A phenylalanine juts from a glycine-rich helix of the target, heme oxygenase from Novosphingobium, offering a nonpolar ring for a binder to wrap around. The binder here is an 86-residue miniprotein. All structures and binding changes below are a model's predictions, not observations.

Target sequence: MASRPQFDQGTGSTKPARFLLRDSTRADHDRVDAAFSRFALDTVEGYADFLCAQYLAHREVESWLALADLPAEFRLADRTPLIAADLADLGRPLPAQGLPSPMPSSAGFAVCAGVLYCLAGSSFGAQVLIQRLPHDAPARFLAQPLPAGYWQRLVVSLETIARQGALPATLAAARRTFALFATSAERVVRKGASE

Starting binder: PPIFFFFFPDDKEALKIAIMLVEKLMKNGVSESRKKIALKFLIRYLEFAAENNDKKSDEFKKIAKKAKDGKVTEEDLKKLLKELDE

Predicted starting complex, target first:
């Protein structure tokens, strides 16, 4: 019987992994929100600037995720082509500058989950932002709800990651992803998208 | 005001927001494009709620079908909001 471990995971006083991530990244989230709040979404110019910032960040993240060995149920459709199409409709050229990749060249699922956590949260936020847009503005990027059940699958995976002791890697990846979005927005605000 | 770009609601909050947005757009006569987008979000969150609430699964599926058919009403939305507050 020595080969049959008994698993006592303790009492249920532990915060769920998704709320631990949310609470641990609150400052990172606030930086992103502050940076993106500078864009006047109810104007064509402000919305185009917003989309430029989104394009810069999504291009880097999605290029990195394309190299990851993700199960099919965790793949999200690329948003970069949608942002590009919306910018084209607004007559705005794509931003020329790149940003450094925030992630290592190879990574396990715990790292990917931190990136996906941020992308999933941005999809929830998108439905709120659509109301602020100019009348009949192109909204291909923002009009993309998560696939059915995606958030629940991710939340379940975060609990597994936490039990495996890998949640610090997920947290670090989420923080890097938030920082990439904040930096993208801050750069566009500072330059006025003139370069 | 804050942009809430990274917004992490629980499932109940996400569905409430989607219902309120569709209700608002039905009253205000905005473009069919905006209404269609809001309905897309509402349908997705109703489908998710149906997967996670055995007692109300049939009701959520019924309203999601009505939304897909363009037949959802303000009465349907008000009823859903009331039930989510229970």
């Amino acid at each position: 019987m020595a080969s049959r471990p008994q698993f006592d995971q303790g009492t249920g006083s532990t915060k769920p992994a998704r709320f631990l991530l949310r609470d641990s990244t609150r400052a990172d989230h606030d930086r992103v929100d502050a940076a993106f709040s500078r864009f006047a979404l109810d104007t064509v110019e402000g919305y185009a600037d917003f989309l430029c910032a989104q394009y810069l960040a999504h291009r880097e993240v999605e290029s990195w995720l394309a190299l990851a060995d993700l199960p099919a149920e965790f793949r999200l459709a690329d948003r970069t082509p949608l942002i590009a199409a919306d910018l084209a409709d607004l007559g705005r050229p794509l931003p020329a500058q790149g940003l450094p990749s925030p992630m290592p060249s190879s990574a396990g699922f715990a790292v990917c989950a931190g990136v996906l956590y941020c992308l999933a949260g941005s999809s929830f936020g998108a439905q709120v932002l659509i109301q602020r847009l100019p009348h009949d503005a192109p909204a291909r990027f923002l009009a993309q709800p998560l696939p059915a059940g995606y958030w629940q699958r991710l939340v379940v995976s975060l609990e597994t990651i936490a039990r495996q002791g890998a949640l610090p890697a997920t947290l670090a990846a989420a923080r890097r992803t938030f920082a990439l979005f904040a930096t993208s927005a801050e750069r566009v605000v500072r330059k006025g998208a003139s370069e | 005001p804050p942009i809430f770009f990274f917004f992490f609601p629980d499932d109940k909050e996400a569905l409430k927001i989607a219902i309120m947005l569709v209700e608002k757009l039905m009253k205000n006569g905005v473009s069919e494009s905006r209404k269609k987008i809001a309905l897309k979000f509402l349908i997705r969150y109703l489908e998710f709620a149906a997967e996670n609430n055995d007692k109300k699964s049939d009701e959520f599926k019924k309203i999601a079908k009505k939304a897909k058919d363009g037949k959802v009403t303000e009465e349907d939305l008000k009823k859903l909001l009331k039930e989510l507050d229970e």

That phenylalanine is the target's F124. The binder begins with a phenylalanine-rich loop lying near the target's H29, D33 and S122. Its first helix meets the target's F124 and Q127, and its second runs along the target loop around P145. Substitutions always refer to the binder, and each mutant is made from, and compared with, the best design so far.

## Mutant 1: F5S and F41H

This pair is predicted to bind far more weakly. Binder F5 originally lies among target F50, L129 and F181, while binder F41 spans target Q127, I130 and A143 to P145. Both replacements are more polar, but the mutant cannot be placed reliably, and neither can be blamed alone.

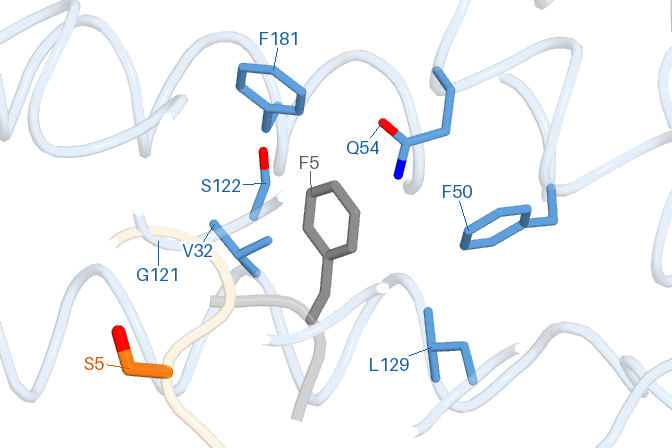
F5S overlaid on the earlier pose near target F50, L129 and F181, with the old side chain gray, the new one orange and target residues blue. Each close-up shows one of several predicted models, with close polar atoms joined by dashes; the text follows the consensus of the predictions, so the two can differ.

## Mutant 2: L21I and A38S

These substitutions are expected to enhance affinity. Binder I21 keeps the leucine's contacts with target Q127 and Q131. Binder S38 adds a hydrogen bond to target Q131, which alanine's methyl group cannot make. That bond is a plausible source of the gain, though it is not tested separately. Both substitutions are carried forward.

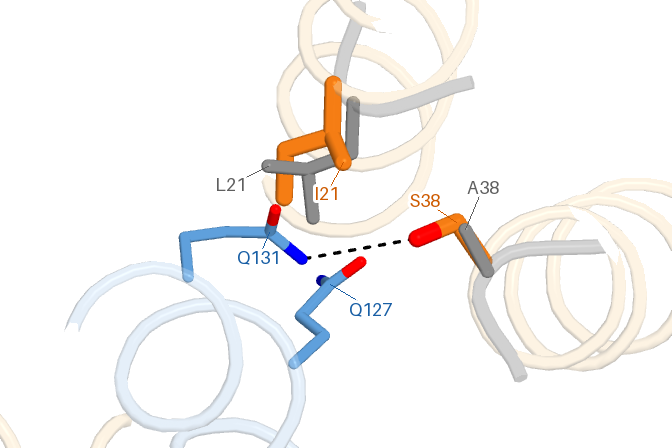
L21I and A38S beside target Q127 and Q131.

## Mutant 3: I17L and R44L

The mutant ranks worse. Binder I17 rests against target Q127, which leucine only grazes. Binder R44 lies along target P145, P147 and A148 and hydrogen-bonds to the backbone of L146. Leucine, shorter and without a side-chain donor, loses that bond and the P147 contact. Either position could account for the decline.

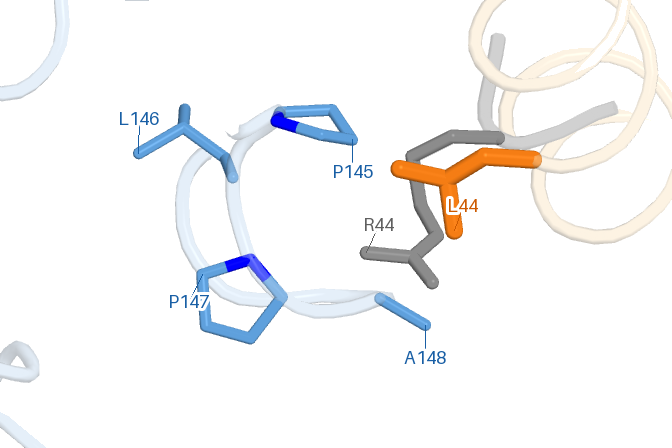
R44L beside target P145 to A148.

## Mutant 4: I17R and R44Y

A large reduction in affinity is expected. Binder R17 makes little contact with target Q127 or V128. Binder Y44, however, covers target P145 to A148 and hydrogen-bonds to the backbone of P147. Lost packing at position 17 may contribute, but the contacts do not explain so large a drop.

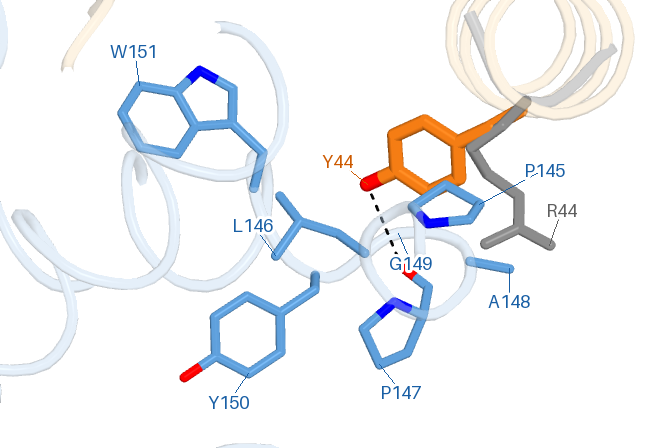
R44Y beside target P145 to W151.

## Mutant 5: D10N and F41M

The combination is predicted to be strongly deleterious. Binder D10 only brushes target F19, whereas binder F41 has broad contacts that flexible methionine may not reproduce. Still, D10N also removes a charge, and the modelled complex is too uncertain to separate the effects.

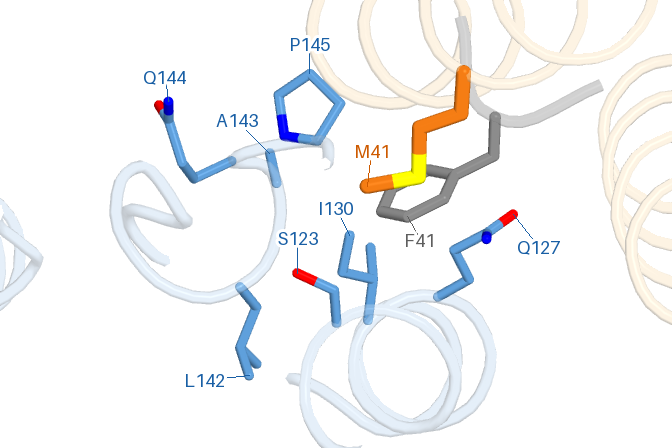
F41M near target Q127, I130 and A143 to P145.

## Mutant 6: F7Q and R44Q

This mutant ranks far worse. Binder F7 contacts target F124 and forms a backbone hydrogen bond with G121, while glutamine sits against target H29 instead. Binder Q44 hardly reaches the loop that arginine grips, and the bond from binder S38 to target Q131 disappears too. The damage appears to be spread across the interface.

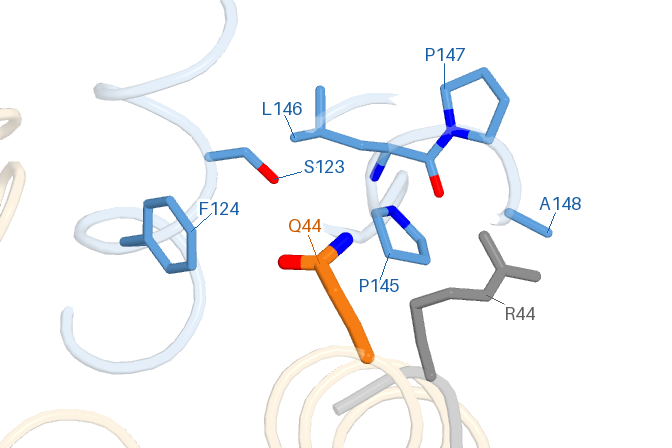
R44Q near target F124 and P145 to A148.

## Mutant 7: I21R and E51L

Much weaker binding is predicted. Binder I21 fits against target Q127 and Q131, but arginine retains only a glancing contact with Q131. Binder position 51 stays peripheral, near target Q152, with either side chain. The inference is that position 21 suits a compact nonpolar residue better than a long charged one.

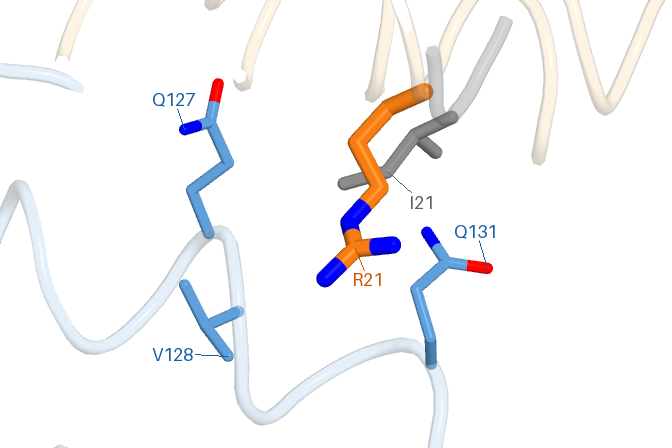
I21R near target Q127, V128 and Q131.

## Mutant 8: D10Y and A14S

The pair is expected to reduce affinity. Binder Y10 gains contacts with target L146 and W151. Binder S14 stays against target F124 but loses alanine's backbone hydrogen bond to Q127, and binder F8 leaves target G121 and F178. The new aromatic contacts seem not to repay these losses.

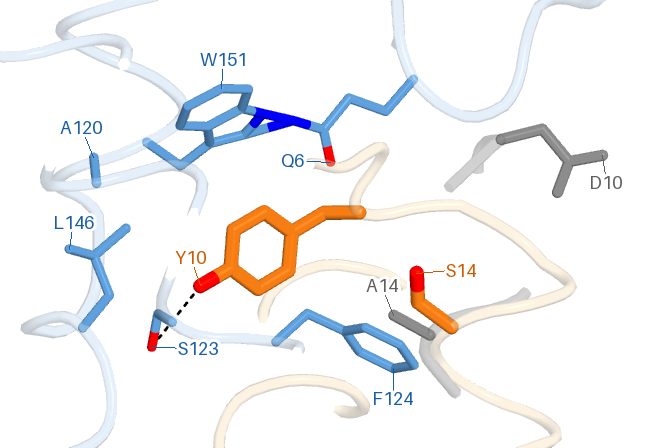
D10Y and A14S near target F124, L146 and W151, with the old binder overlaid on the new pose.

## Mutant 9: F5S

On its own, F5S is predicted to bind more tightly. In the best design so far, binder F5 no longer sits as it did at the start and merely skims target D33, S122, L129 and their neighbours. Serine also makes little contact, but new hydrogen bonds link the backbones of binder F6, F7 and A18 to target D33, H29 and Q127, respectively. Removing a poorly seated ring may let the loop settle.

F5S is carried forward. Its result casts suspicion on F41H in mutant 1, although the backgrounds differ.

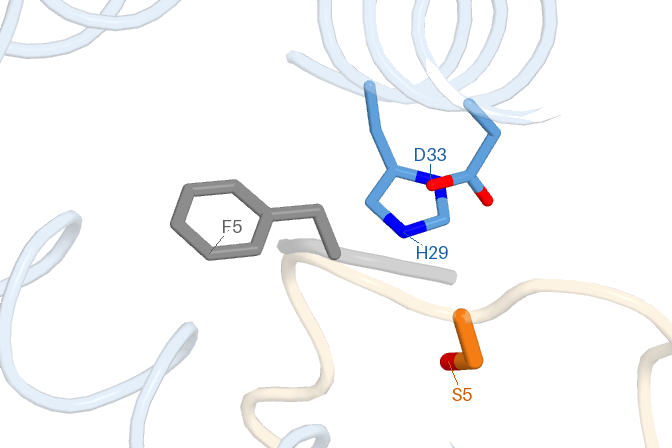
F5S near target H29 and D33, with the old binder overlaid on the new pose.

## Mutant 10: F6H

F6H is predicted to be deleterious. Binder F6 occupies a pocket lined by target V32, Q54, S122 and F181, and its backbone bonds to D33. Histidine holds no lasting contact, perhaps because a polar ring is costly to bury in these largely nonpolar surroundings.

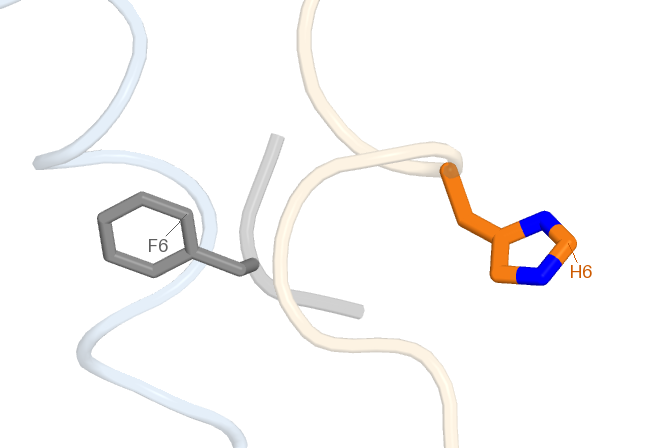
F6H, with the old binder overlaid on the new pose and no target residue near enough to draw.

## Mutant 11: F8V and F41I

The design ranks far worse, and no dependable pose emerges. Binder F8 had contacted target F124 and bonded to G121 through its backbone, while binder F41 had bridged the target's helix and loop. Both replacements remain hydrophobic, so ring size or shape probably matters at one position or both.

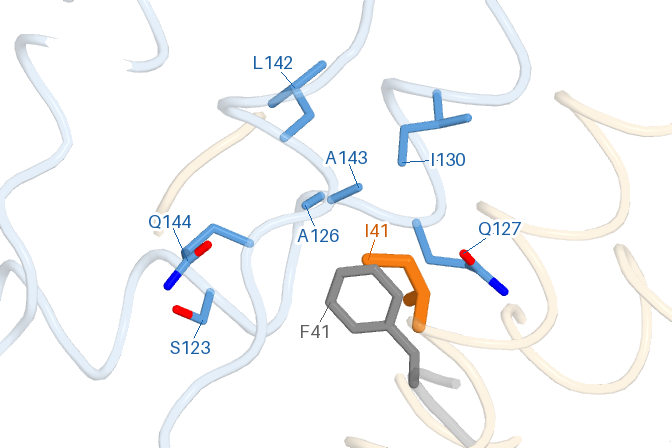
F41I near target A126, Q127, I130 and A143.

## Mutant 12: D10T and N52Q

Affinity is expected to fall sharply. Binder D10 now forms a salt bridge with target R22, which neutral threonine gives up for contact with target F19. Binder position 52 remains at the fringe, near target Q152. The lost charge pair is a likely cause, along with the loss of backbone bonds from binder A14 and A18 to target Q127.

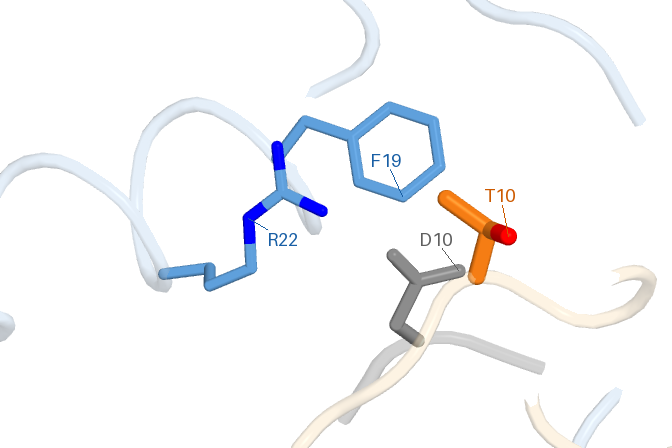
D10T beside target F19 and R22.

## Mutant 13: D11Y and A18E

These substitutions are predicted to weaken binding greatly. Binder D11 forms a salt bridge with target R18 and a hydrogen bond with W151, and tyrosine keeps neither. Binder E18 touches target Q127 but loses alanine's backbone bond to it. The whole pose shifts, so the effect cannot be assigned to one position.

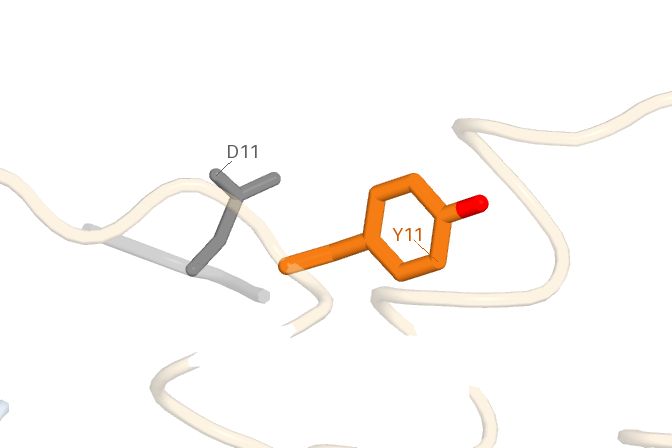
D11Y, with the old binder overlaid on the new pose and no target residue close enough to show.

## Mutant 14: R34H and S38Y

The mutant ranks much worse. Binder R34 reaches target I130, whereas histidine finds no consistent partner. Binder Y38 lies against target I130 and Q131 but forfeits serine's hydrogen bond. Binder F6 also loses contacts in its distant pocket, suggesting that the changes unsettle the wider fit.

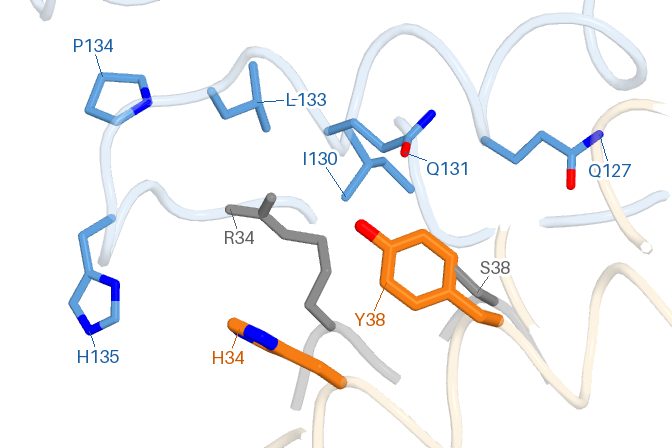
R34H and S38Y near target I130, Q131 and L133.

## Mutant 15: F6Y and A14L

Here the prediction is for far weaker binding. Binder Y6, like histidine before it, fails to hold phenylalanine's pocket, perhaps because its hydroxyl adds length and polarity. Binder L14 still meets target F124, but the backbone bonds from binder positions 14 and 18 to target Q127 vanish. Leucine may hold the helices too far apart.

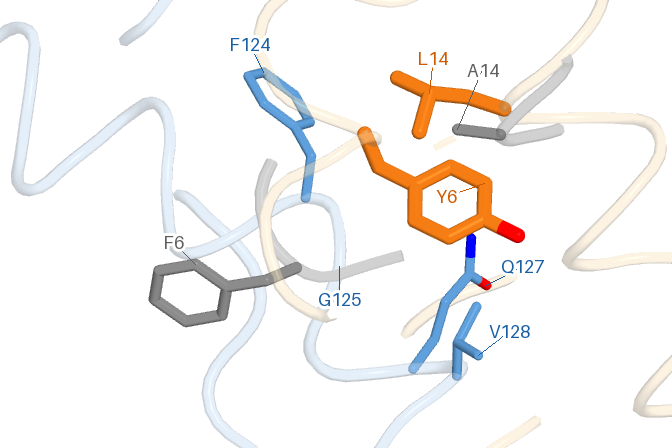
F6Y and A14L near target F124 and Q127, with the old binder overlaid on the new pose.

## Mutant 16: F6W and F41M

This pair is predicted to be highly deleterious, and its placement on the target is unresolved. Tryptophan may be too large for the pocket of binder F6, and methionine again removes the ring of binder F41. Every mutant lacking that ring has lacked a reliable pose, though each carries a second substitution.

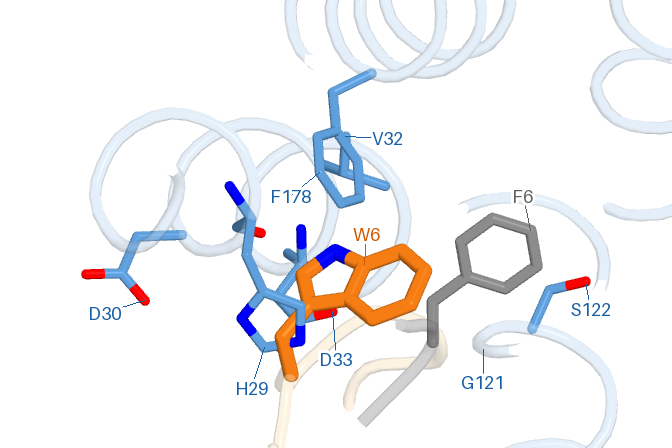
F6W overlaid on the earlier pose near target H29, V32, S122 and F178.

## Mutant 17: F6G and Y45F

The two substitutions are expected to enhance affinity. Binder G6 gives up the pocket and forms a backbone hydrogen bond with target G125. The pocket is still filled, since binder F7 sits against target V32, C118, S122, F178 and F181. Glycine may allow a loop conformation that the bulky replacements cannot.

Binder F45 keeps tyrosine's contacts with target F124 and Q127 while losing its bond to the backbone of S123. Neither substitution is tested alone, and both are kept.

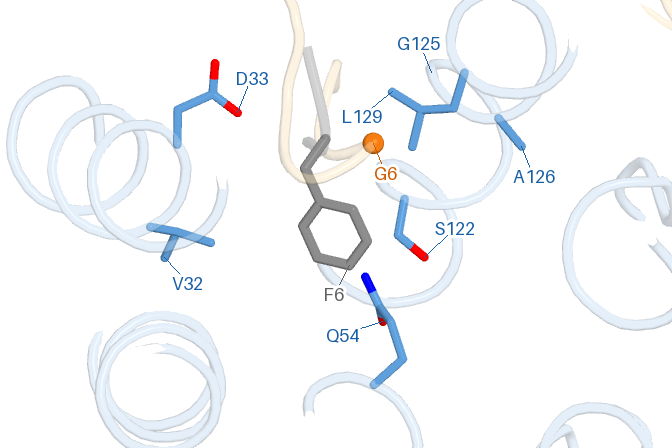
F6G near target V32, S122 and G125.

## What the target asks of a binder

Mutant 17 is the best design overall. It carries F5S, F6G, L21I, A38S and Y45F, ranks far better than the start, and has a confidently modelled interface.

Final binder: PPIFSGFFPDDKEALKIAIMIVEKLMKNGVSESRKKISLKFLIRFLEFAAENNDKKSDEFKKIAKKAKDGKVTEEDLKKLLKELDE

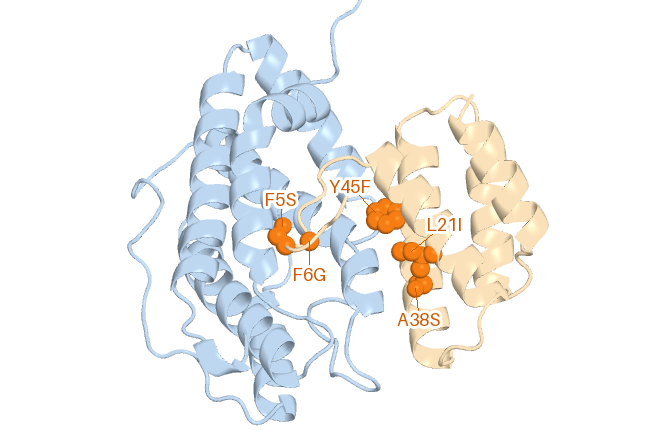
The final complex, with the target pale blue, the binder pale orange and side chains that differ from the start as orange spheres.

The predictions favor one phenylalanine, finally binder F7, in the pocket by target V32 and F181. Small residues at binder positions 5 and 6 accompany it, making hydrogen bonds to target D33 and G125. Around target F124, they favor nonpolar residues: binder F8, F45, F48 and a small A14.

On the evidence of paired substitutions, they also favor phenylalanine at binder position 41 and arginine at 44 against the target's P145 loop. Isoleucines at binder positions 17 and 21 suit the surface around target Q127, and serine at 38 bonds to Q131. Aspartates at binder positions 10 and 11 complement target R22 and R18.

The predictions argue against removing those charges or the ring of binder F41, placing histidine, tyrosine or tryptophan at binder position 6, and introducing large or charged side chains at 14, 17, 18, 21 or 38, where the binder lies close to the target's helix.